A single leucine, set in a strand and met by the antibody at both its side chain and its backbone, is the landmark of this site on the DUF4265 domain-containing protein from Enterococcus. The binder is an Fv with a heavy chain (HC) and a light chain (LC). All structures here are modelled, so every effect on binding is a prediction rather than a measurement.

Target: MLRYENYKLLRVKISCAKLEKNIYRNIAFPMGIKNFEILKILQESIPESIILCYQEEKVIFVCDDIEKSMGRIEGLIDKYWIDGLEYVIEVNEKNKEYNPVLVICKYDTDKNELLKSMESIISSDKKIIIDELADCWMLKKEYCSILLS

Starting Fv: VH: DVQLQESGPSLVKPSQTLSLTCSVTGDSISFGPWSWIRKFPGNRLEYMGYVAYNGSAYYNPSLKSRISITRDTSKNQYYLDLNSVTTEDTATYYCANGGPFYWGQGTLVTVSA VL: DIVLTQSPATLSVTPGNSVSLSCRASQSVDYLLHWYQQKSHESPRLLIKYGKIRVSGIPSRFRGRGRGTRFRLSINSVETEDFGMYFCQQSLFLPITFGGGTKLEIK

Predicted starting complex, target first:
Amino acid sequence: MLRYENYKLLRVKISCAKLEKNIYRNIAFPMGIKNFEILKILQESIPESIILCYQEEKVIFVCDDIEKSMGRIEGLIDKYWIDGLEYVIEVNEKNKEYNPVLVICKYDTDKNELLKSMESIISSDKKIIIDELADCWMLKKEYCSILLS
Amino acid sequence: DVQLQESGPSLVKPSQTLSLTCSVTGDSISFGPWSWIRKFPGNRLEYMGYVAYNGSAYYNPSLKSRISITRDTSKNQYYLDLNSVTTEDTATYYCANGGPFYWGQGTLVTVSA
Amino acid sequence: DIVLTQSPATLSVTPGNSVSLSCRASQSVDYLLHWYQQKSHESPRLLIKYGKIRVSGIPSRFRGRGRGTRFRLSINSVETEDFGMYFCQQSLFLPITFGGGTKLEIK
Repeated sequence: MLRYENYKLLRVKISCAKLEKNIYRNIAFPMGIKNFEILKILQESIPESIILCYQEEKVIFVCDDIEKSMGRIEGLIDKYWIDGLEYVIEVNEKNKEYNPVLVICKYDTDKNELLKSMESIISSDKKIIIDELADCWMLKKEYCSILLS
Repeated sequence: DVQLQESGPSLVKPSQTLSLTCSVTGDSISFGPWSWIRKFPGNRLEYMGYVAYNGSAYYNPSLKSRISITRDTSKNQYYLDLNSVTTEDTATYYCANGGPFYWGQGTLVTVSA
Repeated sequence: DIVLTQSPATLSVTPGNSVSLSCRASQSVDYLLHWYQQKSHESPRLLIKYGKIRVSGIPSRFRGRGRGTRFRLSINSVETEDFGMYFCQQSLFLPITFGGGTKLEIK
């Protein structure tokens, strides 16, 4: 059974000293964590890069009841982050004020299970459009607990 | 909500410096970038550059060393200086935040002898 | 610089009909493409960000599609308030670039 948590997503523009072009990295974390704290963690994960700016999005994290942690930590990125996917959820209905909902989930989340979960929230008269938008890095659960304390 | 308002002269003579101010107001300020964009007669838009939260700047190579974008955090303002203007710099100048952008109202600057 | 080619340059439509505006990038801009509306004597108004995300307050008749090099903005059942200029803009590469625009006008 899937659960829903309020998350924040930062679309971060970074400059890599070894590359001649800018890179965008989307990072996601629980709503209660301060941007300053998460940007410090991001900087530790990409020590040769310069964070130029970011934009914030409100998103919903859809997850299983228990998030599985991998055994050993390999490298600076895998220490803090797991791979996720961002989806745009839209209800196809006559409504001039119906805003899309942004949803993130683990990279290996079953898309059919995700769709089914979203349909259970929406009444049967409505059609849901679900589109994959981008990859993101999601903060590992063990660090979420530490930063929220 | 963040709001952007351009101010400065509407008429500048060739060879002078065009100087504009963007005043930022609202309950919160997004974390950069703070940009200048201009729209030429004929509806062509040109991105001029930005200043980032840390004070660093990017300038469109098309403007080379003519452009400077700076900020004053104590006044909640950022600035455009465009040197050695010609009639080709006649345009509506916008300050903008983000990217995708939220735009100010724009100010028409005419460069004329 | 990334060239964004918008077509058609002008689109004449009777209110109530649906239209689709095109933006083609000279190379992939991934999902980093945005749509603006600009009416006479107004500043541009952000409609769609990141190819598909309608901004709060924008009517649901506006929809964005696409990724990579080909993007579309559709307007279902055009209303009289929708007439004006439409621009696409990419934000992946510096300098940031804009399309030449599509004028949506009454038939």

Numbering is sequential along each chain, and residues without HC or LC belong to the target. That leucine is Leu133. Initially, the light chain covers it and also reaches Arg11, Tyr24, Glu57 and Glu90, while the heavy chain lies along Leu52, Cys53 and Tyr54. Each design is built on and compared with the baseline, the best design so far.

The first design makes LC L92F in CDR-L3, where the leucine only grazes Tyr24. Predicted affinity holds about level, and the change is not kept. The phenylalanine brushes Asn22 instead, so probably neither side chain engages the target enough to matter.

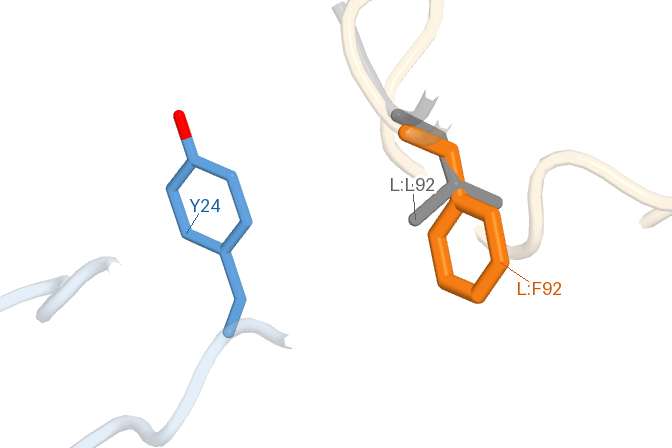
LC L92F is shown beside Tyr24, with the old side chain in gray, the new one in orange and the target in blue. In every panel, a dashed line is a polar contact in that particular model; the text follows the consensus of the predictions, so the two can differ.

LC Y31L replaces a CDR-L1 tyrosine that hydrogen-bonds to Asn26 and rests against Leu133 and Ala134. The modelled interaction gets far weaker, so the tyrosine stays. The leucine cannot be placed reliably, leaving its contacts unknown, but a shorter, branched side chain may fit this surface poorly.

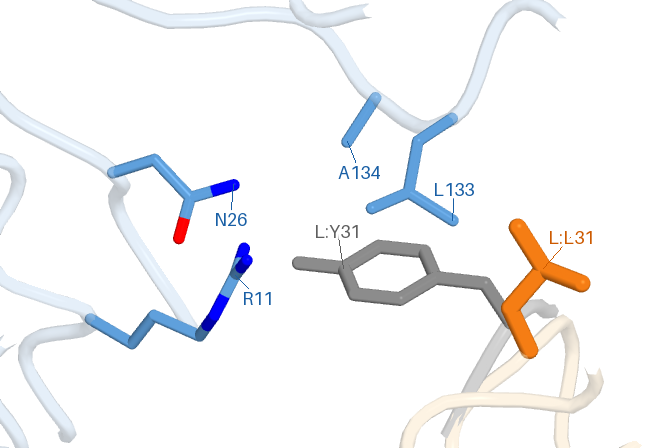
LC Y31L is shown with Arg11, Asn26, Leu133 and Ala134.

Another design pairs HC A52T, at a CDR-H2 alanine that scarcely reaches Leu52, with LC Y31F, which removes the hydroxyl from the tyrosine bonded to Asn26. It is about as good a predicted binder as the baseline, and neither change is retained. The threonine still only skims Leu52, while the phenylalanine lies against Arg11, Leu133 and Ala134. Set beside the leucine result, this suggests that the ring at LC 31 matters more than its hydrogen bond.

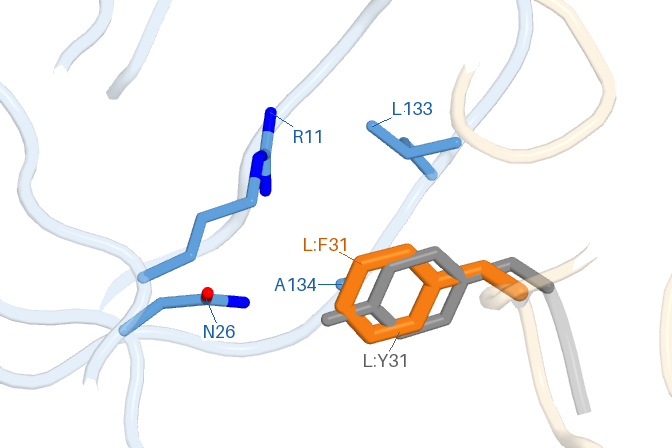
LC Y31F appears among Arg11, Asn26, Leu133 and Ala134.

In CDR-L2, LC Y50H alters a tyrosine that leans on Arg11. Predicted affinity falls, and the baseline stands. Histidine meets Arg11 too, so the contacts alone do not explain the drop. Its smaller ring may offer the arginine a less favorable face.

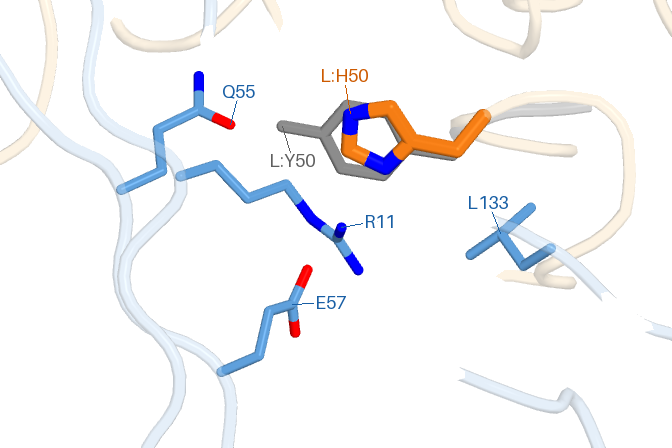
LC Y50H is drawn with Arg11, Gln55, Glu57 and Leu133.

HC A52I and HC Y58H come together in CDR-H2, where the alanine lightly touches Leu52 and the tyrosine has no lasting target contact. The modelled interaction gets stronger, and both changes enter the baseline.

The isoleucine now packs against Leu52, while the histidine finds no steady partner. HC Tyr53 trades its packing on Leu52 for a hydrogen bond to the Ile51 backbone. LC Lys52 gains contact with Leu133, and LC Arg63 loses its Glu90 salt bridge and settles against Ile129. Better hydrophobic cover of Leu52 is the likely benefit, although neither change is tested alone.

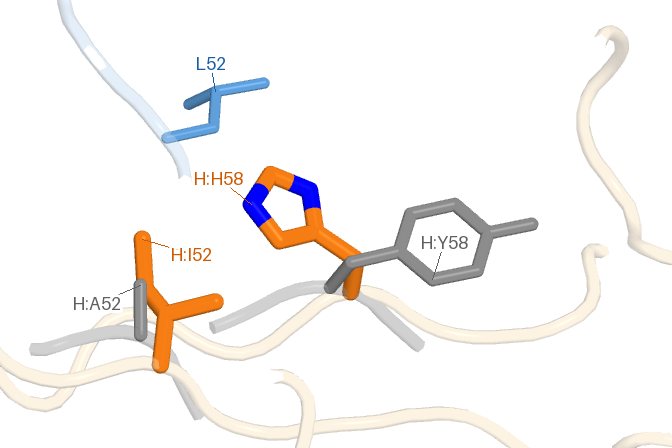
HC A52I and HC Y58H are shown with the target's Leu52.

The next design combines HC G32L, at a CDR-H1 glycine just touching Cys53, with LC S91A, at a CDR-L3 serine whose backbone hydrogen-bonds to Tyr24. It is a far poorer predicted binder, and both changes are dropped. The alanine preserves the backbone bond, but the leucine merely grazes Tyr54, and HC Tyr53 loses its bond to Ile51. A bulky residue in place of glycine may disturb the heavy-chain loops, though the two changes cannot be separated.

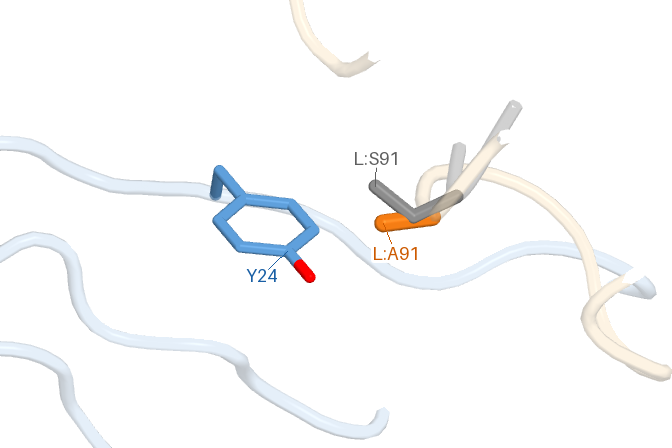
LC S91A is drawn next to Tyr24.

LC L94G removes a CDR-L3 side chain in marginal contact with Lys13 and Asn22. Predicted affinity is essentially unchanged, and the baseline keeps its leucine. Glycine makes no steady contact. Elsewhere, HC Phe31 picks up Leu39, and LC Arg63 lets go of Ile129 and Asp131. The leucine seems to add little beside its polar neighbors.

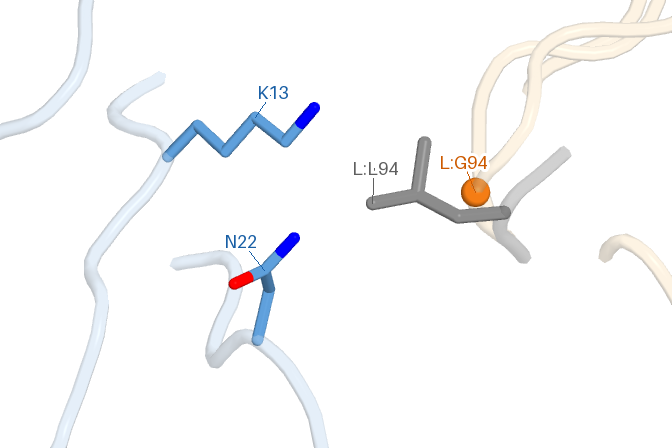
LC L94G appears with Lys13 and Asn22.

LC L32E puts an acid in place of a CDR-L1 leucine that sits against Tyr24. Predicted affinity falls sharply, and the change is discarded. The glutamate forms a salt bridge with Lys13, but the Tyr24 packing disappears, as do the links from HC Tyr53 to Ile51 and from LC Arg63 to Asp131. The new charge pair apparently cannot repay the loss of a nonpolar partner for the ring.

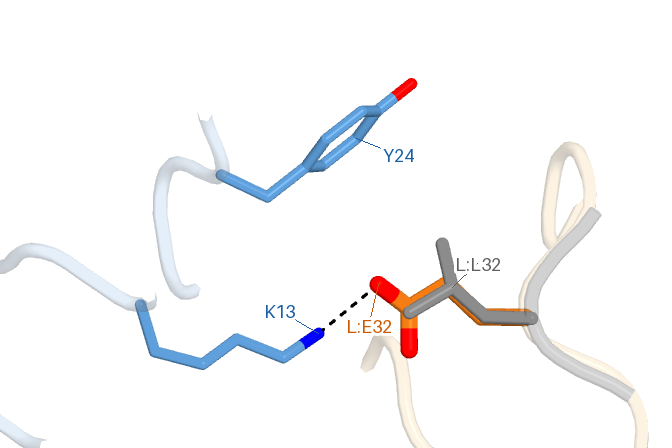
LC L32E is shown with Lys13 and Tyr24.

HC F31Y adds a hydroxyl to the CDR-H1 phenylalanine resting on Tyr54. The modelled interaction stays about as strong, so the baseline is unaltered. The new tyrosine makes only glancing contact with Tyr54, and LC Arg63 loses Ile129 and Asp131, which suggests that these contacts contribute modestly.

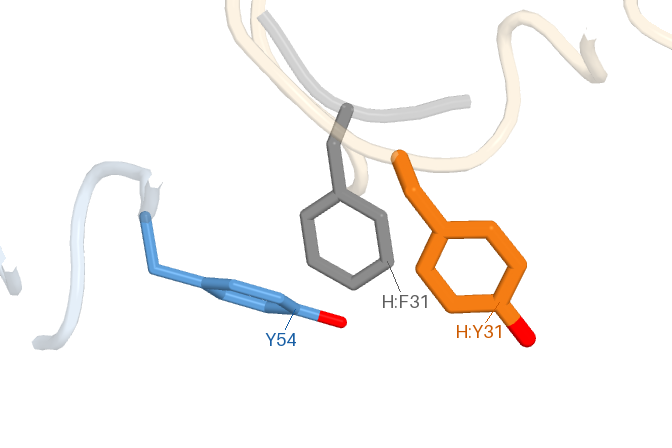
HC F31Y is drawn beside Tyr54.

HC Y53I and LC Y31V exchange two tyrosines, the first bonded to the Ile51 backbone, the second bonded to Asn26 and lying against Ala134. The result is a poorer predicted binder, and neither change carries forward. The isoleucine has no stable contact, the valine touches Leu133 without reaching Asn26, and LC Leu92 comes away from Tyr24. New backbone bonds from LC Gly57 to Asn99 and LC Ser91 to Lys13 do not make up the difference. Losing the LC 31 ring is a plausible cause, but this pair does not isolate it.

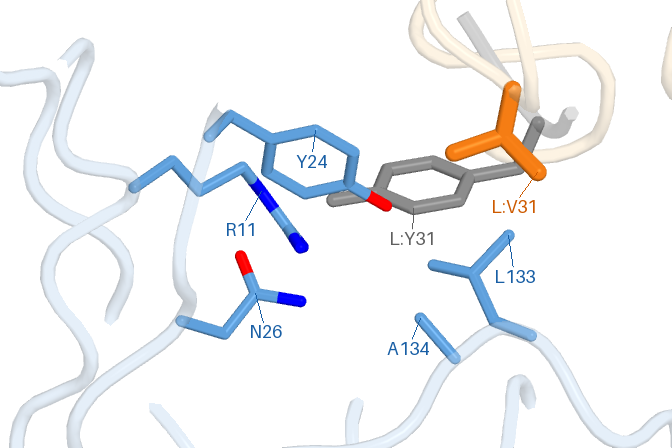
LC Y31V appears with Arg11, Tyr24, Asn26, Leu133 and Ala134.

LC S91I changes the serine that holds Tyr24 through a backbone hydrogen bond. Predicted affinity rises, and this design becomes the baseline. The isoleucine lays its side chain against Tyr24, while HC Phe31 gains contact with Cys53 and LC Phe93 with Lys21. Isoleucine probably supplies the ring with a nonpolar surface that serine and alanine are too small to provide.

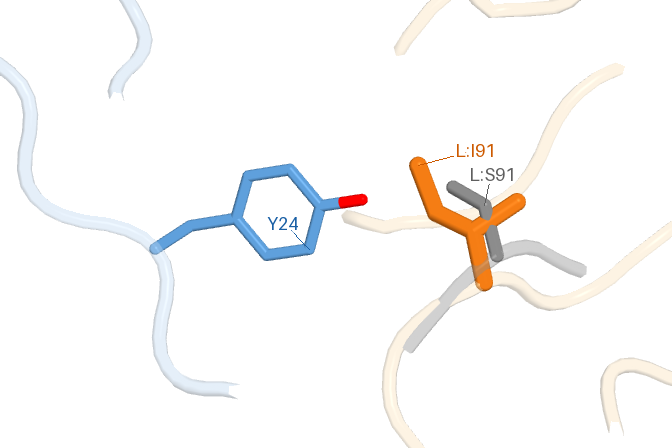
LC S91I is shown alongside Tyr24.

LC R54I replaces a CDR-L2 arginine that forms a salt bridge with Glu90, hydrogen-bonds to the Tyr98 backbone and lies against Pro100. The modelled interaction gets much weaker, and the arginine remains. Isoleucine retains only the Pro100 contact, and LC Ser60 loses its backbone bond to Glu97. The arginine's charge and reach likely fasten this strand and the adjoining loop to the antibody in a way that packing alone cannot.

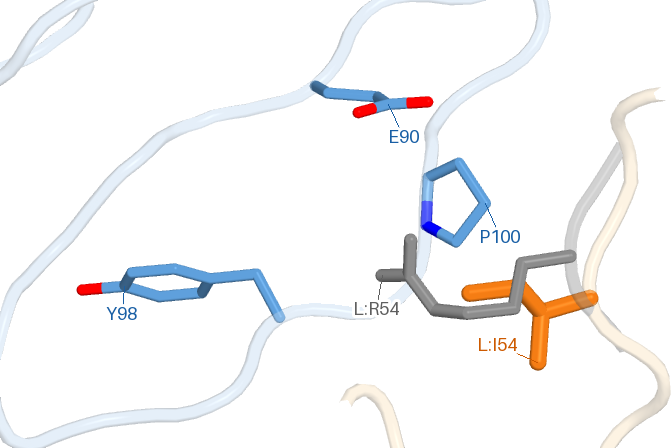
LC R54I is drawn with Glu90, Tyr98 and Pro100.

LC L94D changes a CDR-L3 leucine that, in the current baseline, rests against Asn22. This design is a better predicted binder and takes over as the baseline. The aspartate forms a salt bridge with Lys13 and a hydrogen bond with Asn22, although LC Arg67 loses a salt bridge to Glu132. Since glycine here makes little difference in an earlier baseline, the gain probably comes from the new polar pairing rather than from removing leucine.

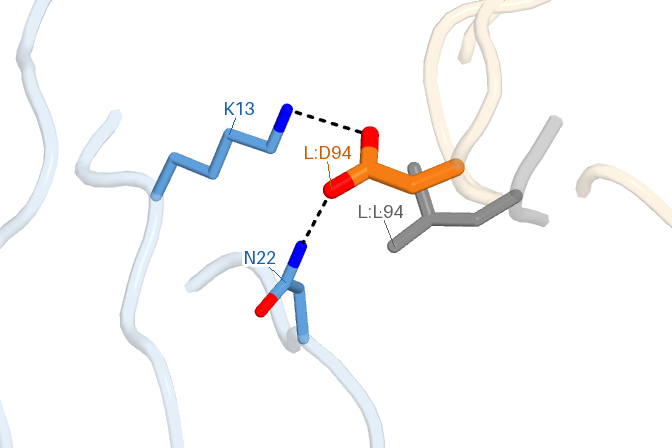
LC L94D is shown with Lys13 and Asn22.

HC G32S gives a small polar side chain to the glycine now skimming Tyr54 and Gln55. Predicted affinity barely moves, and the change is left out. The serine hydrogen-bonds to Gln55, and HC Tyr50 gains a bond to Lys13. These bonds may do little more than replace ones to water.

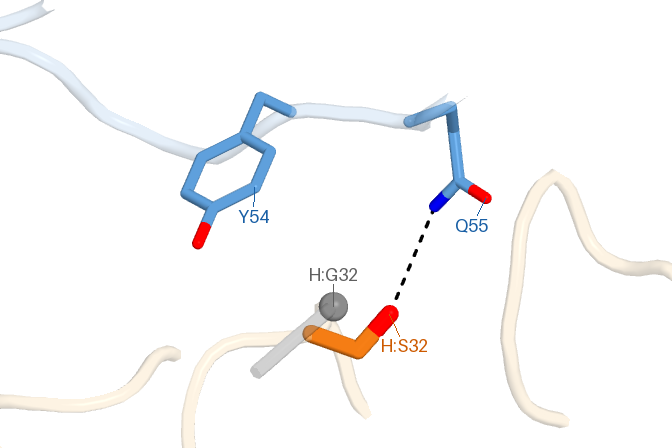
HC G32S appears beside Tyr54 and Gln55.

HC Y53Q swaps out the CDR-H2 tyrosine bonded to the Ile51 backbone. The modelled interaction is about equally strong, and the baseline stands. Glutamine has no consistent target contact, and LC Tyr31 slips off Leu133. The Ile51 bond therefore looks dispensable, which points toward LC Y31V as the costlier half of the earlier pairing with HC Y53I.

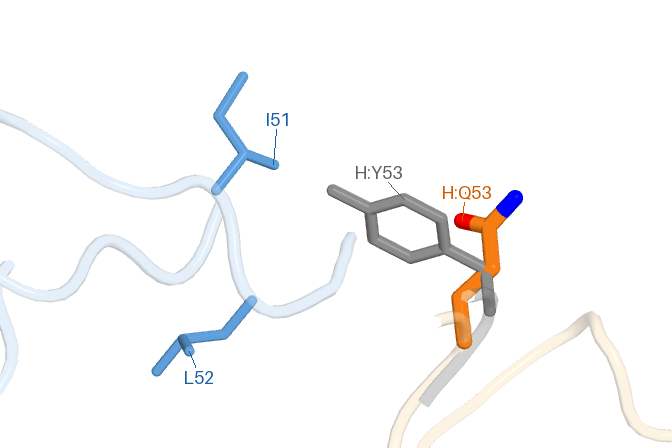
HC Y53Q is drawn with Ile51 and Leu52.

LC Y31R brings a long, charged side chain to the tyrosine's place beside Asn26, Leu133 and Ala134. Predicted affinity falls steeply, and the change is rejected. The arginine touches Leu133 and bonds to its backbone but gives up Asn26 and Ala134. LC Lys52 switches from the Glu132 backbone to Asp131, HC Phe101 loses Gln55, and Asn99 bonds to LC Gly57 instead of LC Ser56. A flexible, charged chain seems a poor substitute for a flat aromatic ring here.

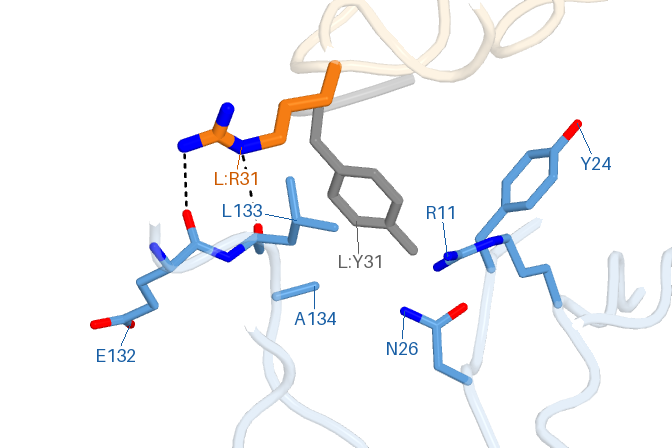
LC Y31R is shown with Arg11, Tyr24, Asn26, Glu132, Leu133 and Ala134.

The best design overall carries HC A52I, HC Y58H, LC S91I and LC L94D. It is a far better predicted binder than the starting Fv, and its interface is modelled with confidence.

Final Fv: VH: DVQLQESGPSLVKPSQTLSLTCSVTGDSISFGPWSWIRKFPGNRLEYMGYVIYNGSAHYNPSLKSRISITRDTSKNQYYLDLNSVTTEDTATYYCANGGPFYWGQGTLVTVSA VL: DIVLTQSPATLSVTPGNSVSLSCRASQSVDYLLHWYQQKSHESPRLLIKYGKIRVSGIPSRFRGRGRGTRFRLSINSVETEDFGMYFCQQILFDPITFGGGTKLEIK

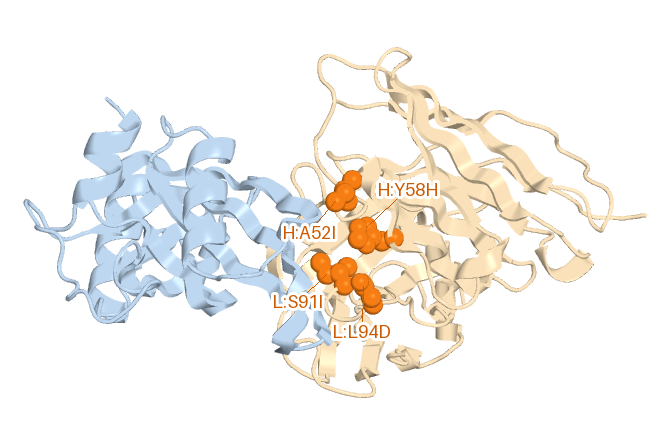
The whole final complex shows the target in pale blue and the binder in pale orange, with side chains that differ from the start as orange spheres.

The predictions favor an interface carried mainly by the light chain. They call for an aromatic ring at LC 31 against Leu133 and Ala134, an arginine at LC 54 reaching Glu90 and the Tyr98 backbone, and tyrosine over histidine at LC 50 beside Arg11. Tyr24 is best served by aliphatic side chains at LC 32 and LC 91, and Lys13 and Asn22 by an aspartate at LC 94. On the heavy chain, isoleucine at HC 52 appears to suit Leu52, though its gain is seen only together with HC Y58H. HC 31, HC 53 and LC 92 tolerate the single changes tried.

The models argue against aliphatic or positively charged replacements at LC 31, removing the charge at LC 54 and, less certainly, adding bulk at HC 32. They also show that placement decides the worth of a salt bridge: an acid reaching Lys13 raises predicted affinity from LC 94, but is best avoided at LC 32, where it costs the packing against Tyr24.